The target is a bacterial antibiotic biosynthesis monooxygenase.

Target sequence: MSSETPHISIKITMKAVSGKEEELSDLLSGAAKLVAATEPATLFWYATRIGTDTFTINDGFKDQSGVDAHFNGQVAAALKAKAGELVVGGWEHGVLPNVEQAAILSSI

Starting binder sequence: SEEEERKDRERKELAEIFRRILEDYLERVEAGGKNGRGVSIDDLLAFMAFFYKDYPKLKGEVEEIIEEVRRRLREFRARQ

Co-folded model of the target and the binder:
Amino acid sequence: MSSETPHISIKITMKAVSGKEEELSDLLSGAAKLVAATEPATLFWYATRIGTDTFTINDGFKDQSGVDAHFNGQVAAALKAKAGELVVGGWEHGVLPNVEQAAILSSI
Amino acid sequence: SEEEERKDRERKELAEIFRRILEDYLERVEAGGKNGRGVSIDDLLAFMAFFYKDYPKLKGEVEEIIEEVRRRLREFRARQ
Repeated sequence: MSSETPHISIKITMKAVSGKEEELSDLLSGAAKLVAATEPATLFWYATRIGTDTFTINDGFKDQSGVDAHFNGQVAAALKAKAGELVVGGWEHGVLPNVEQAAILSSI
Repeated sequence: SEEEERKDRERKELAEIFRRILEDYLERVEAGGKNGRGVSIDDLLAFMAFFYKDYPKLKGEVEEIIEEVRRRLREFRARQ
């Protein structure tokens, strides 16, 4: 069990470019391993798929410094490099505007 | 062209990102710790492979980094 309690969540909702759904699914499935290996401040991280073409990333942090480290980290940079091909609107219009930060009220 | 120069800059940035990931992995192994919540080097390489289609030279660069990482692991283990 983590020695740190998550207090902040980030949710990002993305729509896959038509025909790129499986590639985005595979990329997000693999990204969890990179987060686990390189981001001790990211306390949980999981990706989901809603229907055919909608994907979310959901993660949690102790405080804002963890959030900042994640968004400035290597996994985010790697995902940004593929966003132009895989996500409707790319990084600037299909990812960043859909980032939702919230306080975590409870977790188990 | 400007497009080719941009892709080349992106490739260099990705190579540095991937180098940092692999070196961090090695440092954790050398410190006697767990390898990133049970993550293997092959898991990391599988993720990096998603980028090779768009950045063909990246594969060779990652292979060079990995050869160095594996060499350092062998030398580290030989000293134990």

Every structure and outcome here is computed rather than measured, with binding judged from the predicted interface.

## Step 1: D43Q+F51M

In binder helix 2, D43 touches target K33, and F51 lies against target L27, A78 and K82. D43Q+F51M is predicted to weaken binding, so the start remains the working design. The variant cannot be placed reliably, leaving the cause open.

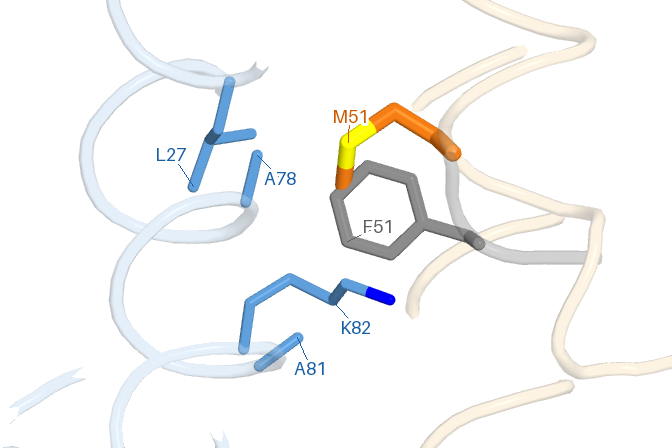
F51M beside target L27, A78 and K82, with the old side chain gray, the new one orange and target residues blue. Only one of the repeated predictions is pictured each time, with dashes for its possible hydrogen bonds; the text goes by what most predictions agree on, which may be fewer bonds.

## Step 2: R20F+F51N

This pair replaces F51 together with helix 1 residue R20, which touches target Q74. The prediction is weaker binding. No dependable pose emerges, though a small polar asparagine may cover target L27 and A78 poorly.

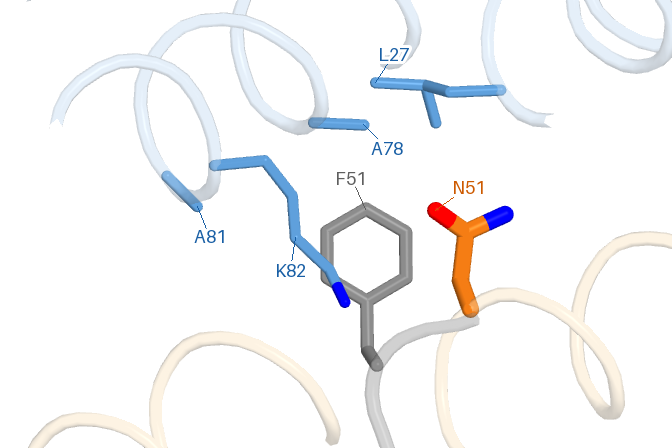
F51N beside target L27, A78 and K82.

## Step 3: L14P+I21T

In helix 1, L14 meets target A81, and I21 meets target L34, T38 and Q74. L14P+I21T is predicted to diminish binding. The new contacts are uncertain; proline may disrupt the helix, and threonine offers less nonpolar surface.

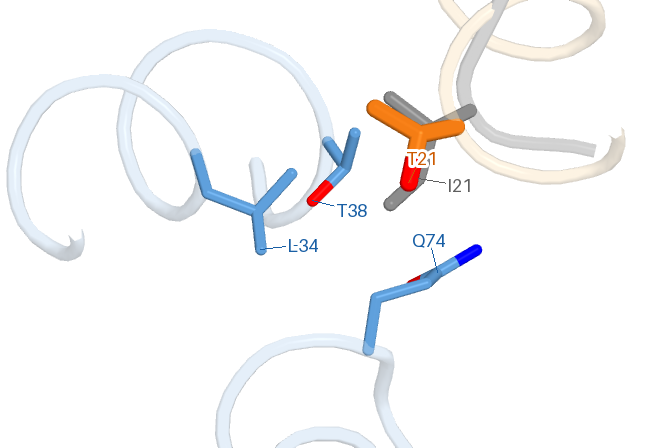
I21T near target L34, T38 and Q74.

## Step 4: V39Q+F51M

Binder loop residue V39 rests on target K33 and A37, and F51 on target L27, A78 and K82. V39Q+F51M weakens predicted binding and yields no trustworthy pose. All three variants lacking a ring at position 51 fare worse, but each carries a second replacement.

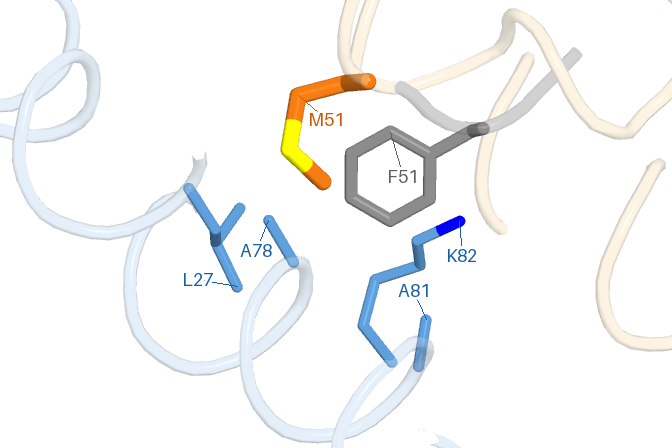
F51M near target L27, A78 and K82.

## Step 5: I17Y+L44F

Aromatic side chains replace I17, which touches target Q74 and A77 from helix 1, and L44, which touches target L34 from helix 2. Binding is predicted to diminish. Crowding is plausible, but the modelled arrangement is too uncertain to show it.

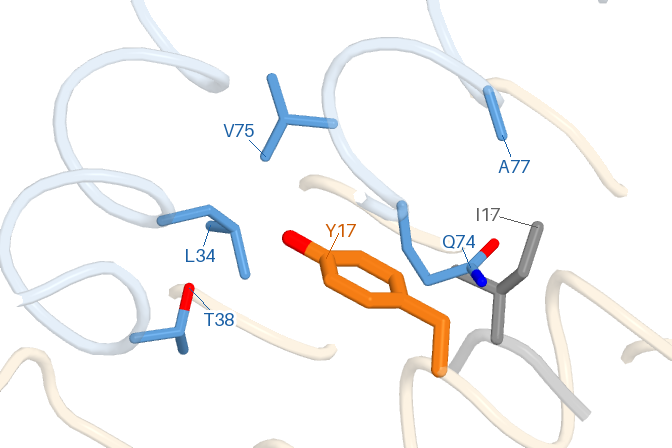
I17Y near target L34, Q74 and A77.

## Step 6: F50Y+Y55F

Helix 2 residue F50 contacts target D26 and L27, while binder loop residue Y55 grazes target A81. F50Y+Y55F is predicted to weaken binding, and the start is still the working design. Without a reliable pose, the effects of adding one hydroxyl and removing another remain unexplained.

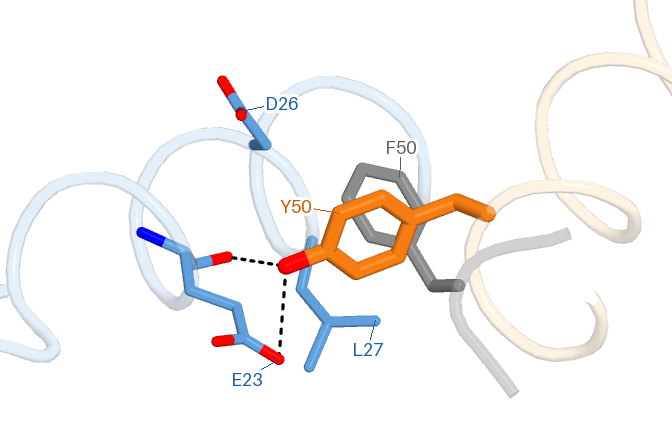
F50Y beside target E23, D26 and L27.

## Step 7: R20N+G36P

Binder R20 touches target Q74, and loop residue G36 only brushes target A36 and A37. R20N+G36P is predicted to strengthen binding greatly and becomes the working design.

N20 keeps the Q74 contact, P36 settles against target A37, and binder I17 reaches target A78. Binder I21 loses target T38, and R28 loses its hydrogen bond to the target A37 backbone. Proline may stiffen the loop while adding nonpolar contact, although its contribution cannot be separated from that of N20.

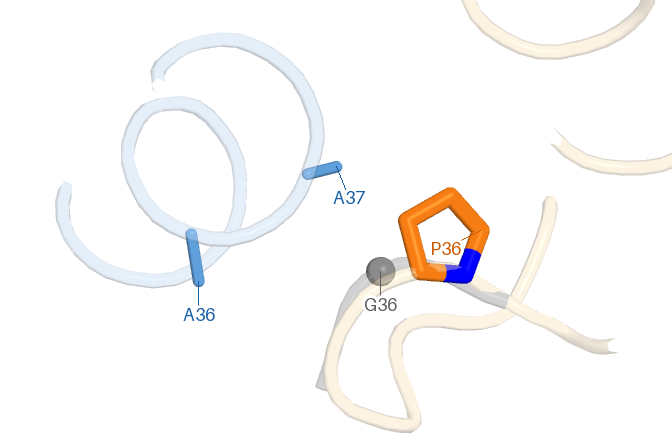
G36P beside target A36 and A37.

## Step 8: D43W+F47L

Binder D43 now forms a salt bridge with target K33, while F47, also in helix 2, spans target L27, G30, A31, L34 and A78. With D43W+F47L, predicted binding diminishes sharply. No credible pose results; leucine may underfill the space over the small G30 and A31, and tryptophan cannot form the salt bridge.

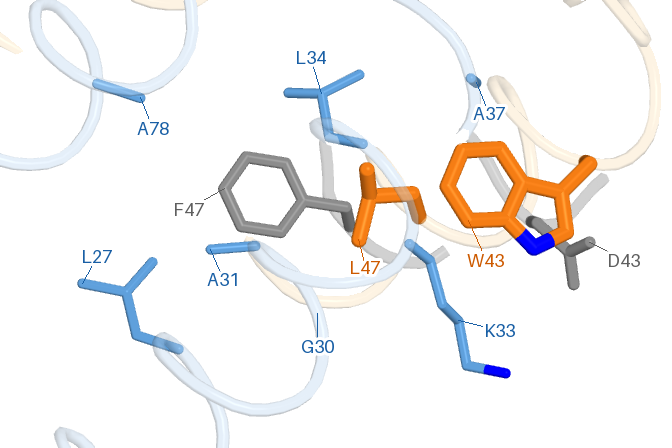
F47L and D43W near target L27, G30, A31, K33 and L34.

## Step 9: I17L+F47Q

This step replaces the broadly contacting F47 along with I17, which touches target Q74, A77 and A78. The pair is predicted to weaken binding greatly. L17 keeps the same partners, but Q47 retains only target G30 and L34, and binder N20 loses target Q74. A polar amide probably substitutes poorly for a ring on this nonpolar patch.

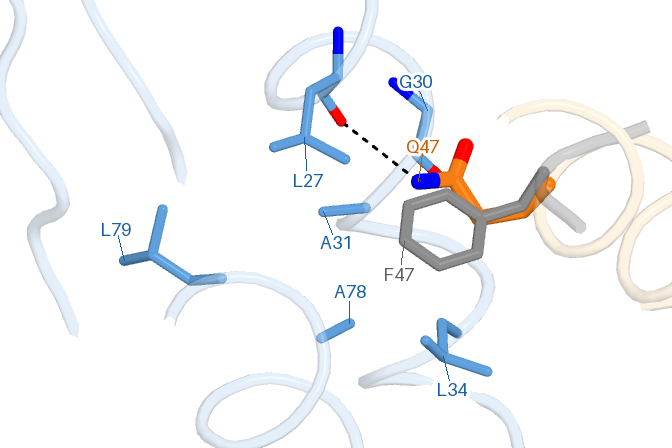
F47Q near target L27, G30, A31, L34 and A78.

## Step 10: F50L+F51Y

Binder F50 touches target E23, D26, L27 and K82, and F51 touches target L27, A78 and K82. F50L+F51Y is predicted to boost binding substantially, and both replacements are carried forward.

Y51 preserves the ring's contacts and adds a hydrogen bond to the target A78 backbone. L50 touches just D26 and L27, and binder D43 loses its salt bridge. The added bond may anchor helix 2, and leucine may suit the charged surroundings better than a bulkier ring, but neither replacement is tested alone.

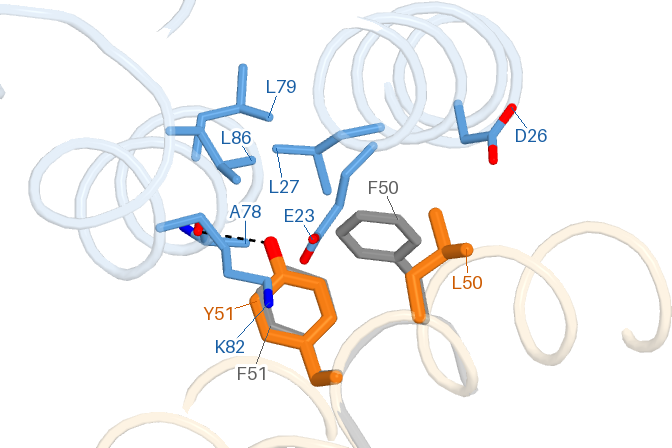
F51Y and F50L near target D26, L27, A78 and K82.

## Step 11: D24Y+F47M

Helix 1 residue D24 scarcely reaches target T38, while F47 covers the patch around target G30. D24Y+F47M diminishes predicted binding. Y24 meets target T38 and P40, and the D43 salt bridge returns, but M47 misses target A78 and binder R28 loses its hold on T38. Displacement of R28 and loss of the ring at 47 could both contribute.

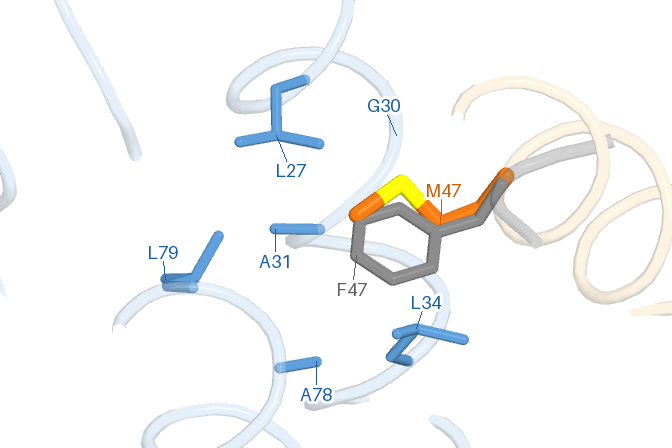
F47M near target L27, G30, L34 and A78.

## Step 12: D43T+L50V

Binder D43 lies against target K33, and L50 against target D26 and L27. D43T+L50V is predicted to weaken binding markedly. T43 still meets K33, but V50 only skims L27. Valine seems too short here, and two beta-branched residues may also destabilize helix 2.

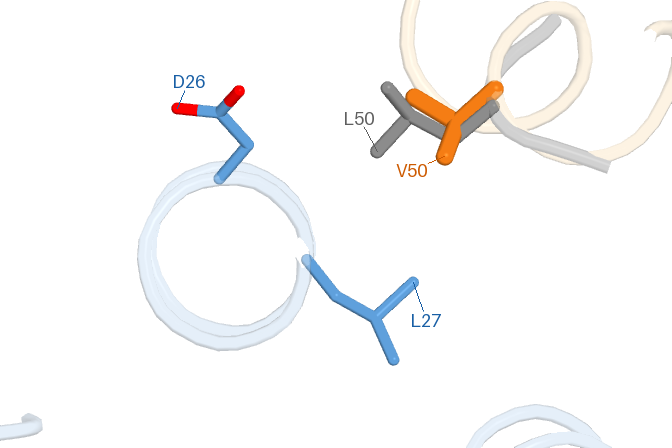
L50V beside target D26 and L27.

## Step 13: V39L+L44M

Longer side chains replace V39, which touches target K33 and A37, and L44, which touches target L34. Binding is predicted to weaken. Both keep their partners, L39 adds target A36, and binder R28 shifts its hydrogen bond from the backbone of target T38 to that of A37. These contacts do not explain the decline.

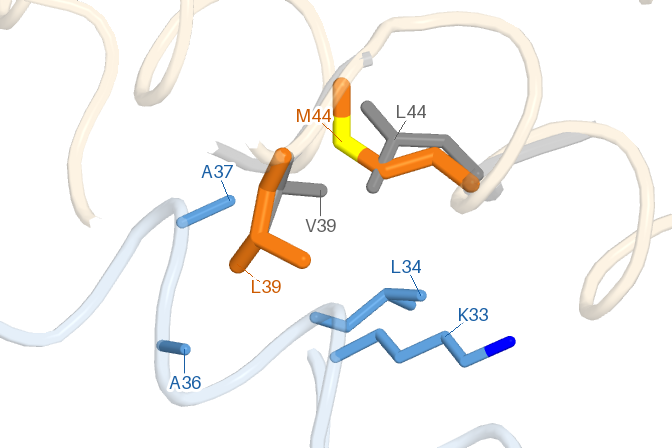
V39L and L44M near target K33, L34, A36 and A37.

## Step 14: R28Q+R37S

From helix 1, R28 touches target T38 and P40 and hydrogen-bonds to the T38 backbone; binder loop residue R37 touches target A36. R28Q+R37S leaves predicted binding essentially unchanged and is not adopted.

Both new residues keep the packing, though the T38 bond disappears and binder P36 loses target A37. The D43 salt bridge returns and binder L50 gains a backbone hydrogen bond with target K82, perhaps compensating. Neither arginine appears essential.

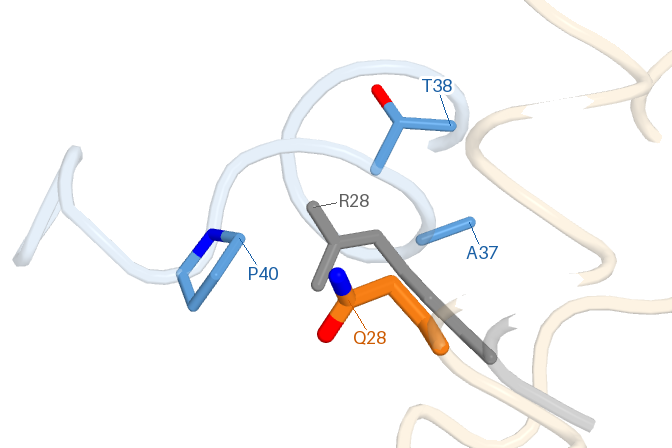
R28Q near target A37, T38 and P40.

## Step 15: L44I+F47Y

Binder L44 touches target L34, and F47 covers target L27, G30, A31, L34 and A78. Predicted binding holds about level with L44I+F47Y, so the working design stays.

I44 keeps L34, and Y47 keeps G30, A31 and L34. Binder L14 and Y55 gain target A78 and K82, respectively, and the D43 salt bridge forms again. Retaining an aromatic ring may explain why this change at 47 is tolerated.

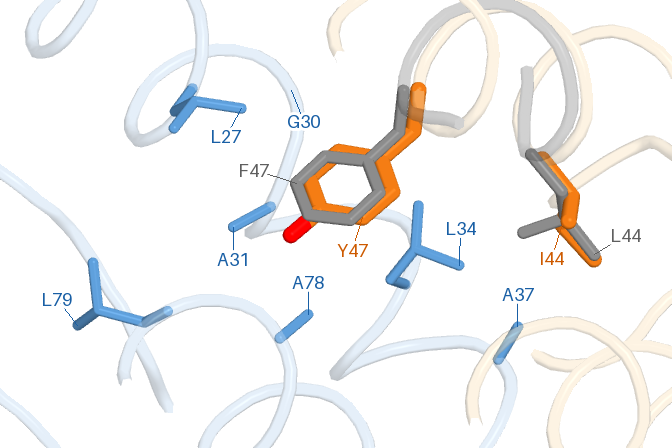
F47Y and L44I near target G30, A31 and L34.

## Step 16: R28H+V39Y

Binder R28 engages target T38 and P40, while V39 sits on target K33 and A37. R28H+V39Y is predicted to diminish binding steeply. H28 preserves the arginine's contacts, including the hydrogen bond, whereas Y39 trades target A37 for A36. Tyrosine may be too bulky for the loop to sit properly.

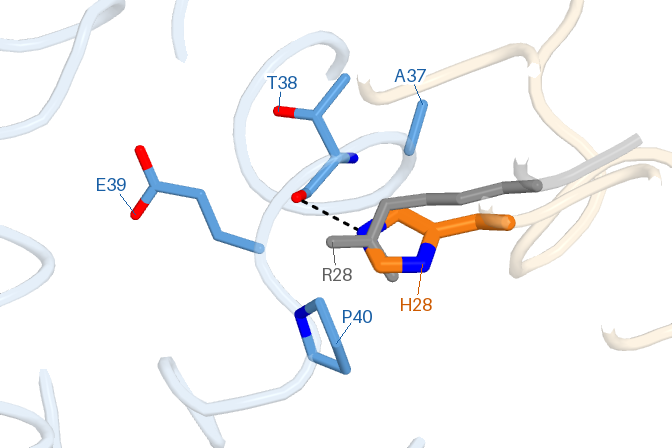
R28H near target A37, T38, E39 and P40.

## Step 17: D43W+Y55I

Binder D43 contacts target K33, and Y55 lightly touches target A81. D43W+Y55I greatly weakens predicted binding, and the binder's placement is unresolved. Both variants containing W43 fare much worse, suggesting that a large ring is unsuitable there, though neither isolates it.

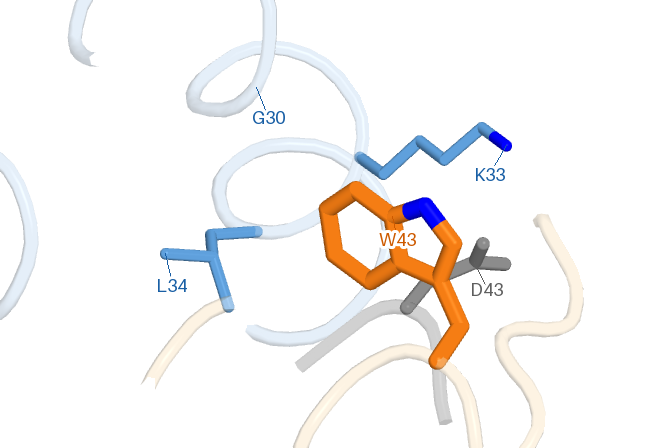
D43W near target G30, K33 and L34.

## Step 18: R28H+Y51H

Histidine replaces both R28, beside target T38 and P40, and Y51, which touches target L27, A78 and K82 and bonds to the A78 backbone. The pair is predicted to weaken binding.

H28 again preserves its contacts, but H51 keeps only K82. Binder L50 loses target L27, although N20 gains a hydrogen bond to target Q74. The smaller, more polar ring at 51 probably cannot span the space that tyrosine fills.

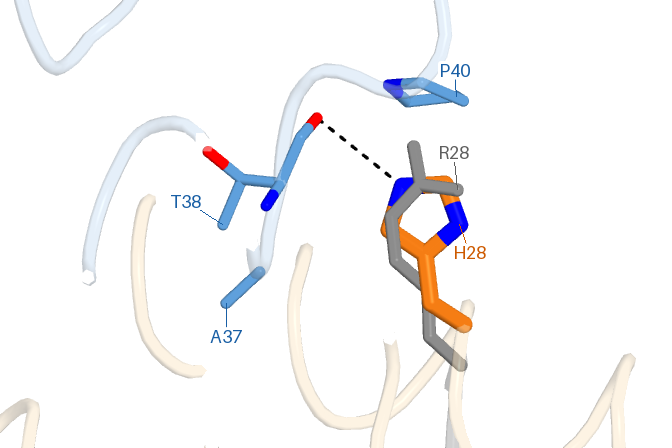
R28H beside target A37, T38 and P40.

## Step 19: D24T+I66A

Binder D24 makes marginal contact with target T38, and I66, in helix 3, has no consistent target partner. D24T+I66A is predicted to strengthen binding and joins the working design.

T24 rests against T38, while A66 still lacks a steady contact. Binder R28 now touches target A37 and hydrogen-bonds to the backbones of A36 and A37 instead of T38. Uncharged threonine may fit against T38 better than aspartate, though an indirect effect of A66 remains possible.

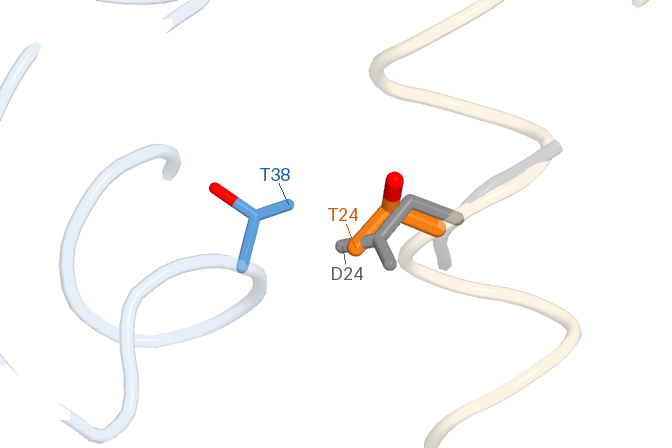
D24T beside target T38.

## Final design and target preferences

The best design overall carries R20N+D24T+G36P+F50L+F51Y+I66A. Its interface is modelled with confidence, and it is predicted to bind far more strongly than the start.

Final binder sequence: SEEEERKDRERKELAEIFRNILETYLERVEAGGKNPRGVSIDDLLAFMALYYKDYPKLKGEVEEIAEEVRRRLREFRARQ

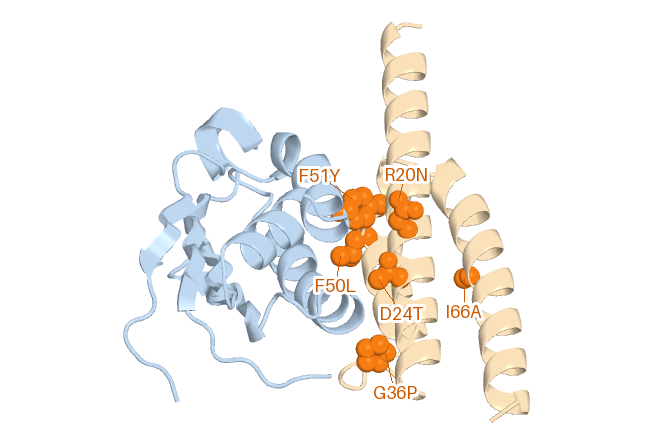
The final complex, with the target pale blue, the binder pale orange and side chains that differ from the start as orange spheres.

Because every step pairs two replacements, preferences at single positions are inferences. The predictions favor an aromatic ring at binder position 47 over target G30, A31 and L34, tyrosine at 51 reaching the target A78 backbone, and leucine at 50 against target D26 and L27. Aliphatic binder residues L14, I17, I21, V39 and L44 extend this core, and D54 pairs with target K82. Around it, the favored binder has proline at 36 and compact, neutral residues at 20 and 24, while its arginines at 28 and 37 appear replaceable.

The predictions disfavor variants with nonaromatic residues at binder position 47, smaller side chains at 51, valine or tyrosine at 50, larger residues at 39, tryptophan at 43, or proline at 14 within helix 1. Gaining the salt bridge to target K33 is not by itself enough to boost predicted binding; close coverage of the target's nonpolar helical surface appears to matter more.